User: What surface does this 68-residue minibinder cover on glutaredoxin 3 from a Planctomycetota bacterium?

Target: MTTKPKVTVYRTAYCPFCIQAVRFLRELGVEFEEVSLDDHPDRRAFTSSILPGHTTVPLVVVGDRPLGGLDDLHALHRRGALLSALSG

Starting binder: SSAALRERARKVLYKNFPGYSNVIAELEDEDLEAMGKALEVLPEEEALAEMKRFLNYVAREKGIEINQ

Modelled complex:
């Protein structure tokens, strides 16, 4: 059996961009998990360790492949590649 | 409360970003609540920077002119 890669959204509770990213994925019918960084001692270092140069939330990751933030999701969507990228 | 978070966020936005009044008026309640939470947990300077970034995003997405 082949399982879909897990889609993870790293976020905080106080990030409007994170709210927009979560809404966007829900509207597309994408299954994902949210991981809160509210209590993380160094969020910039954490996100950069996953995607070099990415120091903000949201950060969207598919399996072990980072996609980026809200702007990256929008760019993939505009070129018709988002659902494929979220699937694997 | 959620209403208190939204009220504080609106006051801070209109005070600090007067040229963005048309954009601020288009913010959804959930966005305002997140901004209110940011003001509680972040230094004000960091919260304001994130709020301004989000105002610019909303302006672009909705085609709203910013009054300088």
């Amino acid at each position: 059996m082949t399982t879909k890669p897990k889609v993870t959204v790293y976020r905080t509770a106080y990030c409007p961009f994170c709210i927009q990213a979560v809404r966007f994925l829900r509207e597309l019918g994408v299954e994902f998990e949210e991981v809160s960084l509210d209590d993380h001692p160094d969020r910039r270092a954490f996100t950069s360790s996953i995607l070099p140069g990415h120091t903000t939330v949201p950060l969207v990751v598919v399996g072990d492949r980072p996609l980026g933030g809200l702007d990256d999701l929008h760019a993939l969507h505009r070129r018709g590649a988002l659902l494929s990228a979220l699937s694997g | 409360s959620s209403a208190a978070l939204r009220e504080r966020a609106r006051k801070v936005l209109y005070k600090n970003f007067p040229g963005y009044s048309n954009v601020i008026a288009e913010l959804e309640d959930e966005d305002l609540e997140a901004m209110g939470k940011a003001l509680e947990v972040l230094p004000e300077e960091e919260a304001l920077a994130e709020m301004k970034r989000f105002l610019n995003y909303v302006a672009r997405e909705k085609g709203i002119e910013i009054n300088q």

Reply: It covers a largely hydrophobic patch formed by the target's Y14, P16, F17, I19 and L70, alongside polar Q20 and positively charged R23. Binder helices 3 and 4 supply most of the contacts. The structures are modeled, so read every effect on binding as a prediction rather than a measurement.

User: What does D31E+F54I do to the binder?

Reply: The predicted effect is strongly negative. Originally, binder D31 hydrogen-bonds to target Q20, while F54 rests against target P16, F17 and Q20. The mutant has no reliable placement, and the two mutations' effects cannot be separated.

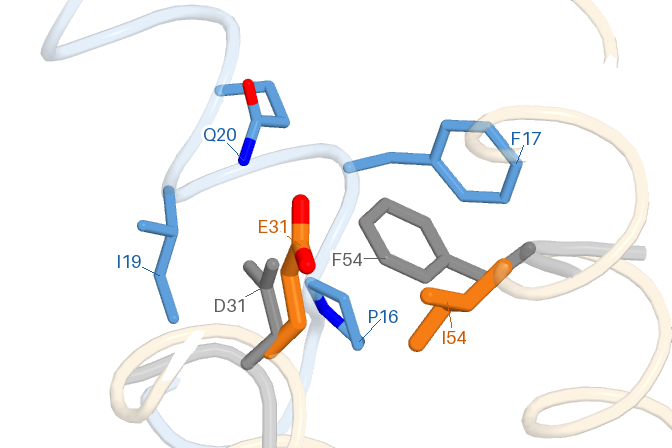
D31E+F54I is overlaid on the earlier pose near target P16, F17, I19 and Q20, with old side chains gray, new ones orange and target residues blue. The close-ups each come from a single predicted structure, whose polar contacts are dashed; the discussion ignores those that don't recur across predictions.

User: And M35L+L42I?

Reply: It scores about level with the start, which remains the running best. Binder position 35 still touches target P16, and 42 still touches target Y14, suggesting that similar hydrophobic side chains can do these jobs.

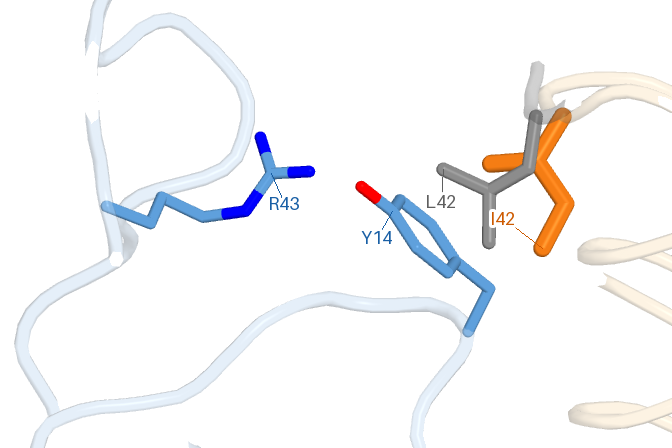
L42I is shown with target Y14 and R43.

User: How about K37F+F54L?

Reply: This mutant is far less likely to bind, by the model. It replaces the lysine against target Y14 and the ring against target P16, F17 and Q20. No dependable pose emerges, though losing binder F54 is a plausible cause.

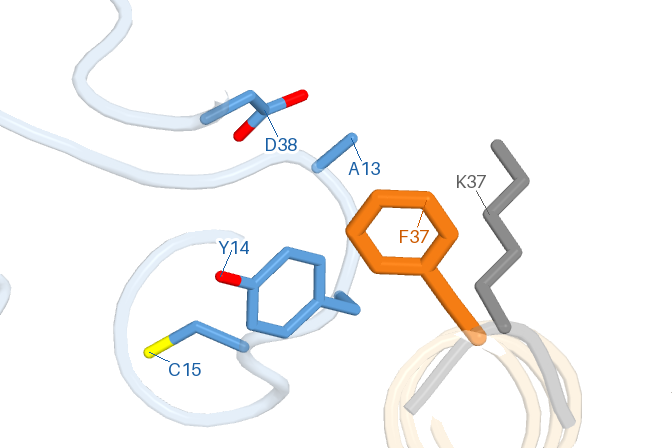
K37F is overlaid on the earlier pose near target A13, Y14 and C15.

User: What happens with A34L+Y57V?

Reply: A much weaker binder is expected. Binder A34 sits against target Y14 and P16, and Y57 spans target F17, Q20 and L70. Leucine may crowd its site while valine falls short, but the mutant's placement is uncertain.

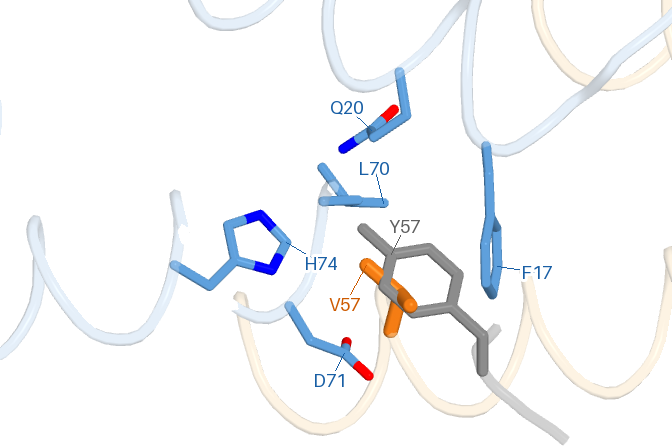
Y57V appears with target F17, Q20 and L70.

User: And A34R alone?

Reply: It scores far below the running best. There is no trustworthy pose, but a long, charged arginine probably cannot fit where alanine meets target Y14 and P16.

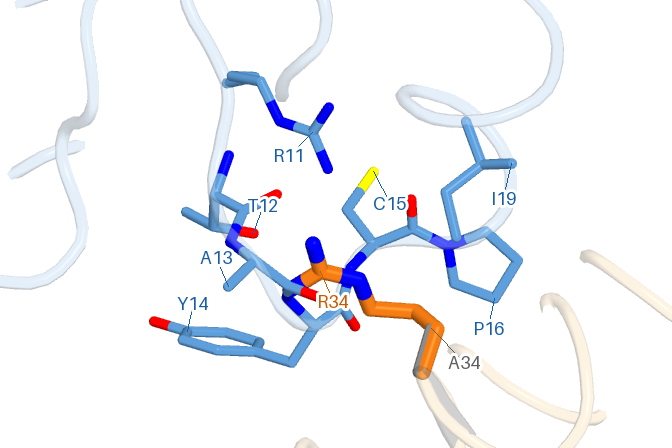
A34R is overlaid on the earlier pose near target Y14, P16 and I19.

User: What does E30R do?

Reply: Its predicted effect is sharply negative. Binder E30 lies against target I19 and forms a salt bridge with target R23. Reversing the charge presumably turns attraction into repulsion, although the model cannot place the mutant reliably.

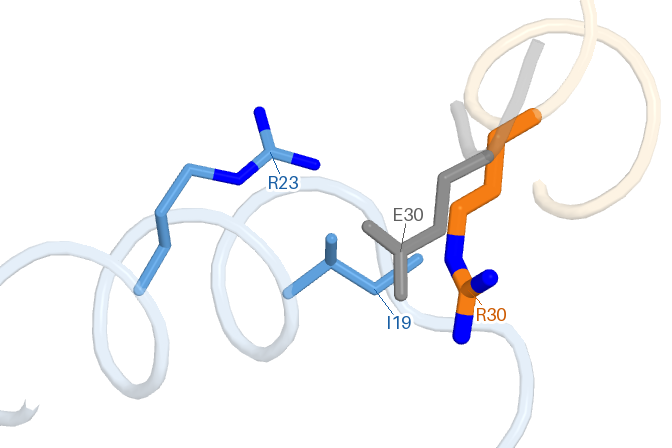
E30R is shown beside target I19 and R23.

User: How about E28D+E50Q?

Reply: The predicted effect is positive, making this the running best. The binder's shorter D28 keeps the salt bridge to target R23 but no longer packs against it. Binder Q50 trades contact with target F17 for contact with P16 and a hydrogen bond to the Y14 backbone. Unlike a carboxylate, its amide can donate hydrogen bonds, which may help, but neither mutation is tested alone.

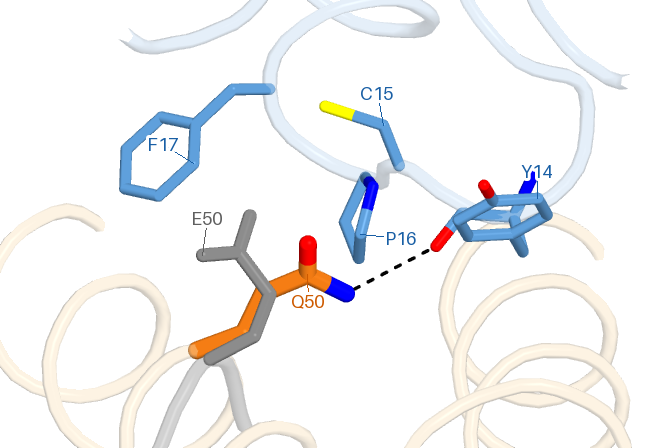
E50Q appears with target Y14, P16 and F17.

User: What about adding A38F?

Reply: Binding becomes far less likely, by the model. Binder A38 nestles against target Y14, where a phenyl ring may lack room. The mutant yields no convincing pose.

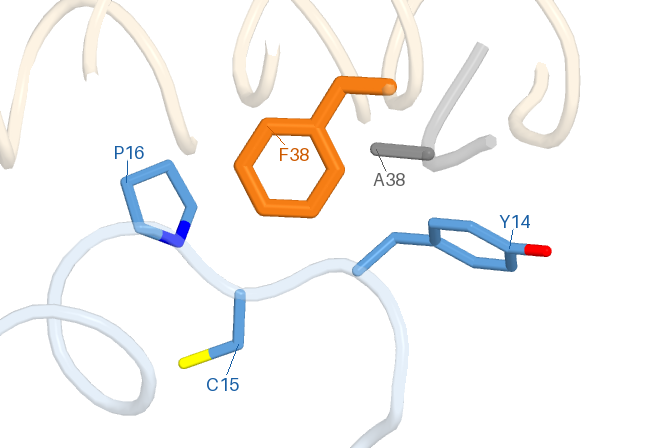
A38F is shown near target Y14, C15 and P16.

User: And K11R+R53A?

Reply: It scores far below the running best, and its placement is unresolved. Binder K11 has no persistent target contact, whereas R53 leans on target F17. Losing that packing is the likelier cause, though the pair cannot establish it.

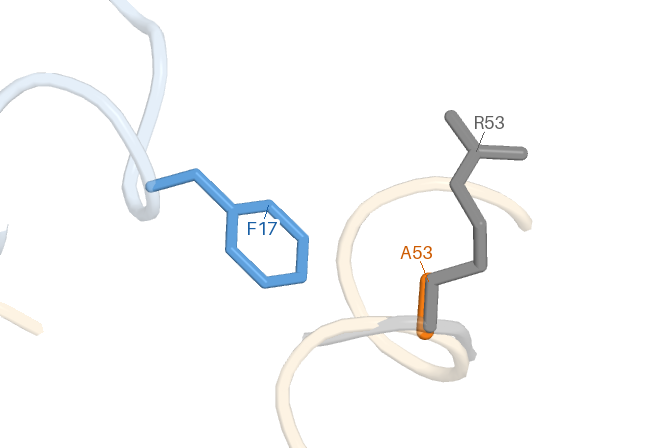
R53A appears beside target F17.

User: What happens with K37R+V41L?

Reply: This mutant is expected to be a weaker binder. Both positions touch target Y14 before and after growing larger, so the contacts do not explain the decline.

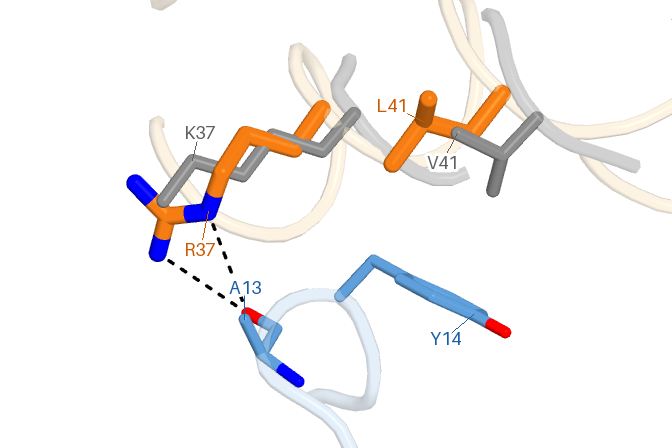
K37R+V41L is shown with target A13 and Y14.

User: And D31E alone?

Reply: The predicted effect is strongly positive, and the mutation joins the running best. Binder E31 keeps the hydrogen bond to target Q20 and adds a salt bridge to target R23, probably because the extra methylene extends its reach. This points to F54I as the problem in the earlier pairing, although the background differs.

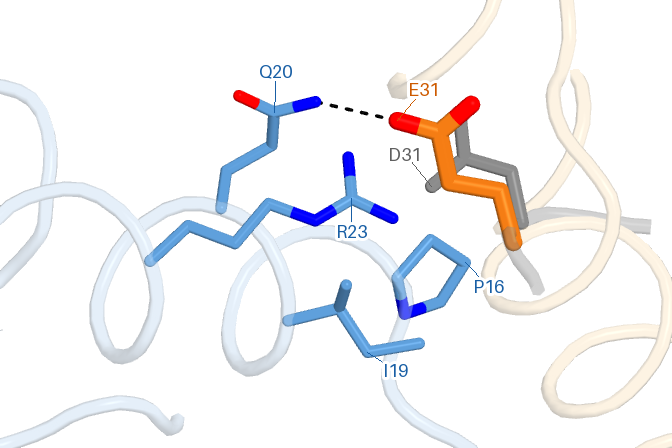
D31E appears with target Q20 and R23.

User: How about A38Q+R60K?

Reply: It scores below the new running best. Binder Q38 keeps contact with target Y14, hydrogen-bonds to its backbone and reaches target P16, but binder Q50 loses those last two interactions. The glutamines may compete for one site. Neither residue at binder position 60 makes a lasting target contact.

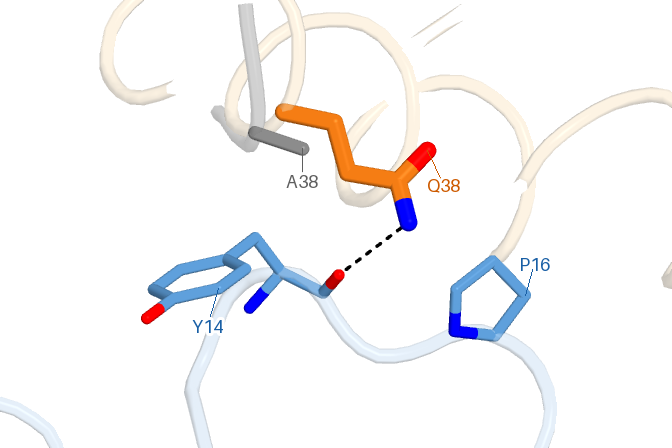
A38Q is shown beside target Y14 and P16.

User: What does A38Y+R53Q do?

Reply: It is expected to give a much weaker binder. Position 53 still touches target F17, and binder Y38 adds a hydrogen bond to the target's Y14 backbone and contact with P16. However, binder M35, K37 and L42 lose their contacts with target P16, A13 and Y14, respectively. The bulky ring may prop its neighbors away.

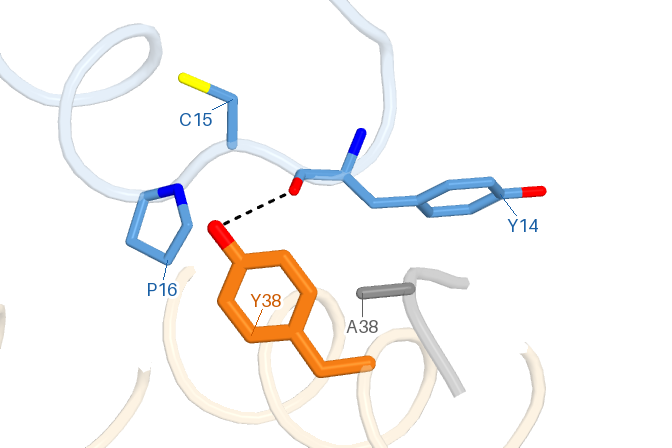
A38Y appears near target Y14, C15 and P16.

User: And A34G+L42F?

Reply: By the model, it is far less likely to bind, and no clear pose emerges. Both original residues touch target Y14, with binder A34 also meeting target P16. Glycine may sacrifice packing and loosen helix 3, while phenylalanine may crowd its site.

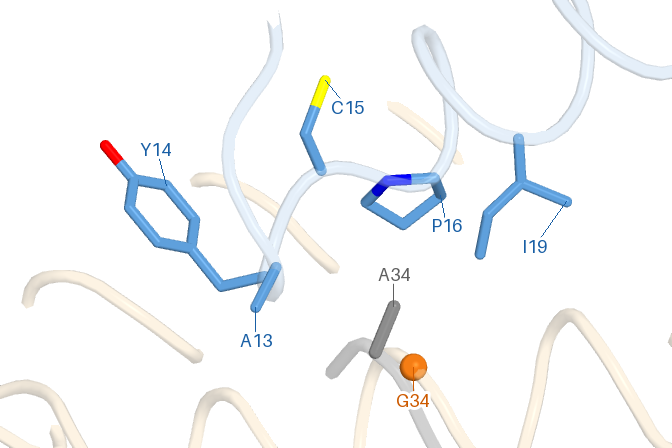
A34G is shown with target Y14, P16 and I19.

User: What about A34V+F54L?

Reply: The predicted effect is strongly negative. Binder V34 adds target C15 and I19 to alanine's contacts, and L54 keeps phenylalanine's partners. Binder E30 gains packing against target R23, but Q50 loses its hydrogen bond to the target backbone. The extra contacts may conceal a poorer fit from either mutation.

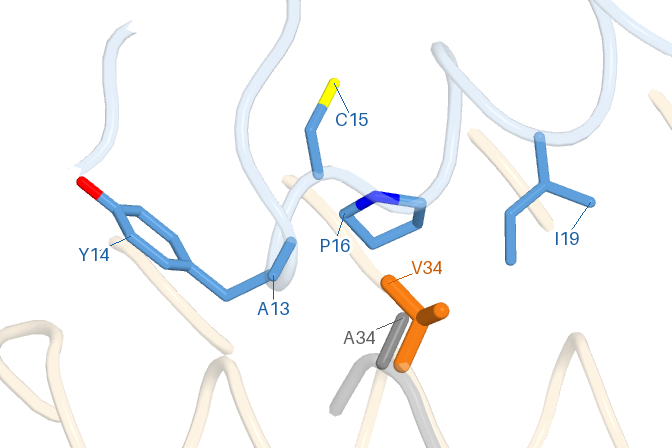
A34V appears among target Y14, C15, P16 and I19.

User: How does R53H fare?

Reply: The predicted effect is roughly neutral, so it is not carried forward. Histidine lies against target F17 as arginine does, suggesting that packing matters more here than a full positive charge.

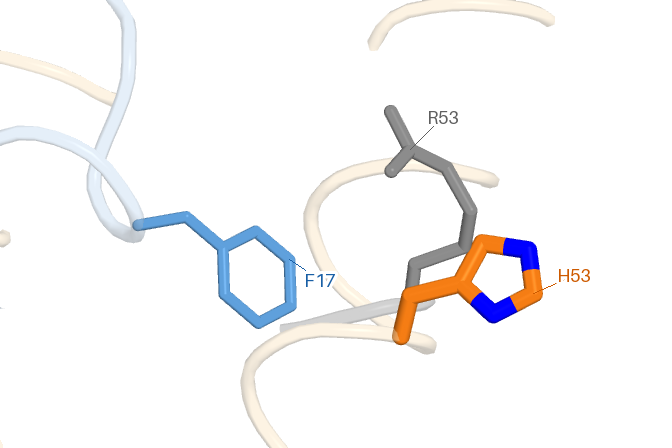
R53H is shown beside target F17.

User: And A38N+Y57L?

Reply: It scores far below the running best. Binder N38 gains a hydrogen bond to the target's Y14 backbone, but V41 and L42 lose target Y14, and K37 loses target A13. Binder L57 retains target F17 and L70 while giving up tyrosine's contact with Q20 and hydrogen bond to H74. New links from binder E61 to target H74 and R78 apparently cannot compensate.

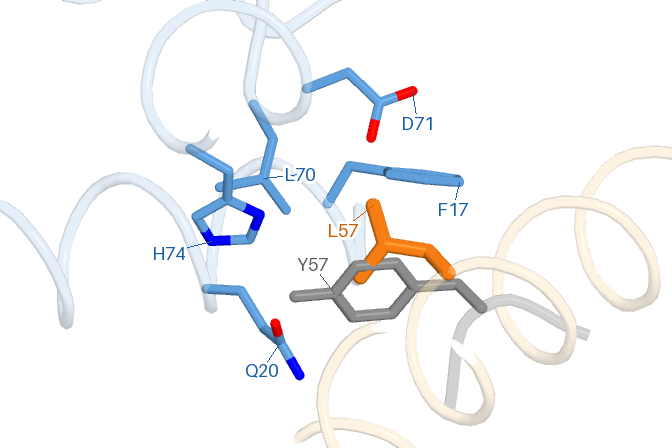
Y57L appears with target F17, Q20, L70 and H74.

User: What happens with A38F+V41A?

Reply: A far weaker binder is expected. Both original residues rest on target Y14, whereas F38 only grazes it and A41 has no stable contact. Binder K37 loses target A13, L42 loses target Y14, and Q50 loses its backbone hydrogen bond. Shrinking a neighbor does not seem to make room for the ring.

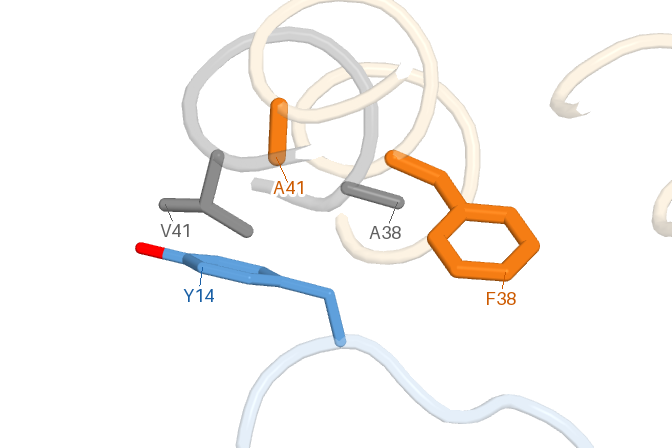
A38F+V41A is shown beside target Y14.

User: How about Y57W+E61M?

Reply: It scores above the running best and replaces it. Binder W57 keeps tyrosine's packing against target F17, Q20 and L70, and hydrogen-bonds to target D71 instead of H74. Binder M61 settles against target H74, where glutamate has no consistent contact. Broader hydrophobic coverage may explain the gain, but the credit belongs to the pair.

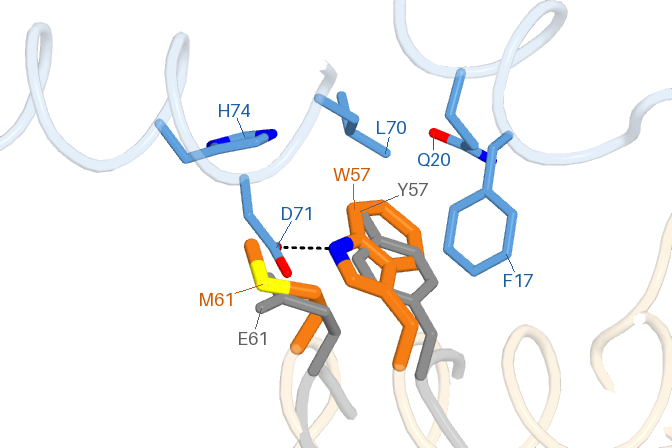
Y57W+E61M appears with target F17, Q20, L70, D71 and H74.

User: Which design comes out best overall?

Reply: The one carrying E28D+D31E+E50Q+Y57W+E61M, which is expected to be a much stronger binder than the start. Its interface is confidently modeled and also includes a salt bridge from binder R60 to target D71.

Final binder: SSAALRERARKVLYKNFPGYSNVIAELDDEELEAMGKALEVLPEEEALAQMKRFLNWVARMKGIEINQ

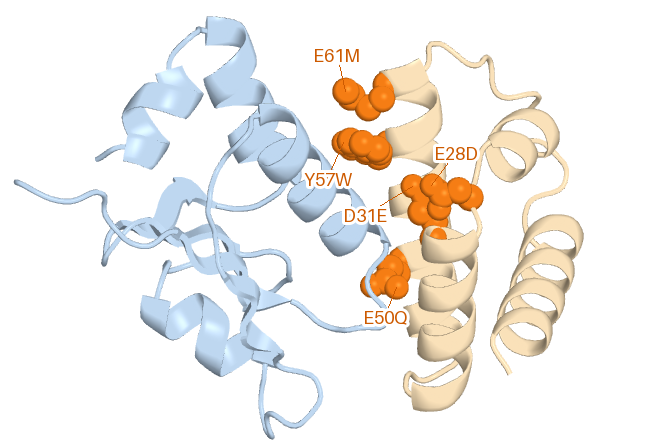
The final complex shows the target in pale blue and the binder in pale orange, with side chains that differ from the start as orange spheres.

User: So what does this target want from a binder?

Reply: The predictions favor acidic residues at binder positions 28, 30 and 31 around target R23. Glutamate at 31, reaching both target Q20 and R23, is the clearest single gain.

Against target Y14 and P16, they favor alanine at binder positions 34 and 38, surrounded by aliphatic packing from 35, 37, 41 and 42, with Q50 hydrogen-bonding to the target backbone. Over target F17, they favor aromatic residues at binder 54 and 57 and arginine or histidine at 53. Binder W57 and M61 together engage target D71 and H74. The evidence for positions 28, 50, 54, 57 and 61 comes only from paired mutations.

The predictions argue against a positive charge at binder 30, aliphatic replacements at 54 or 57, and replacing either close-fitting alanine, even with a side chain that makes more contacts of its own.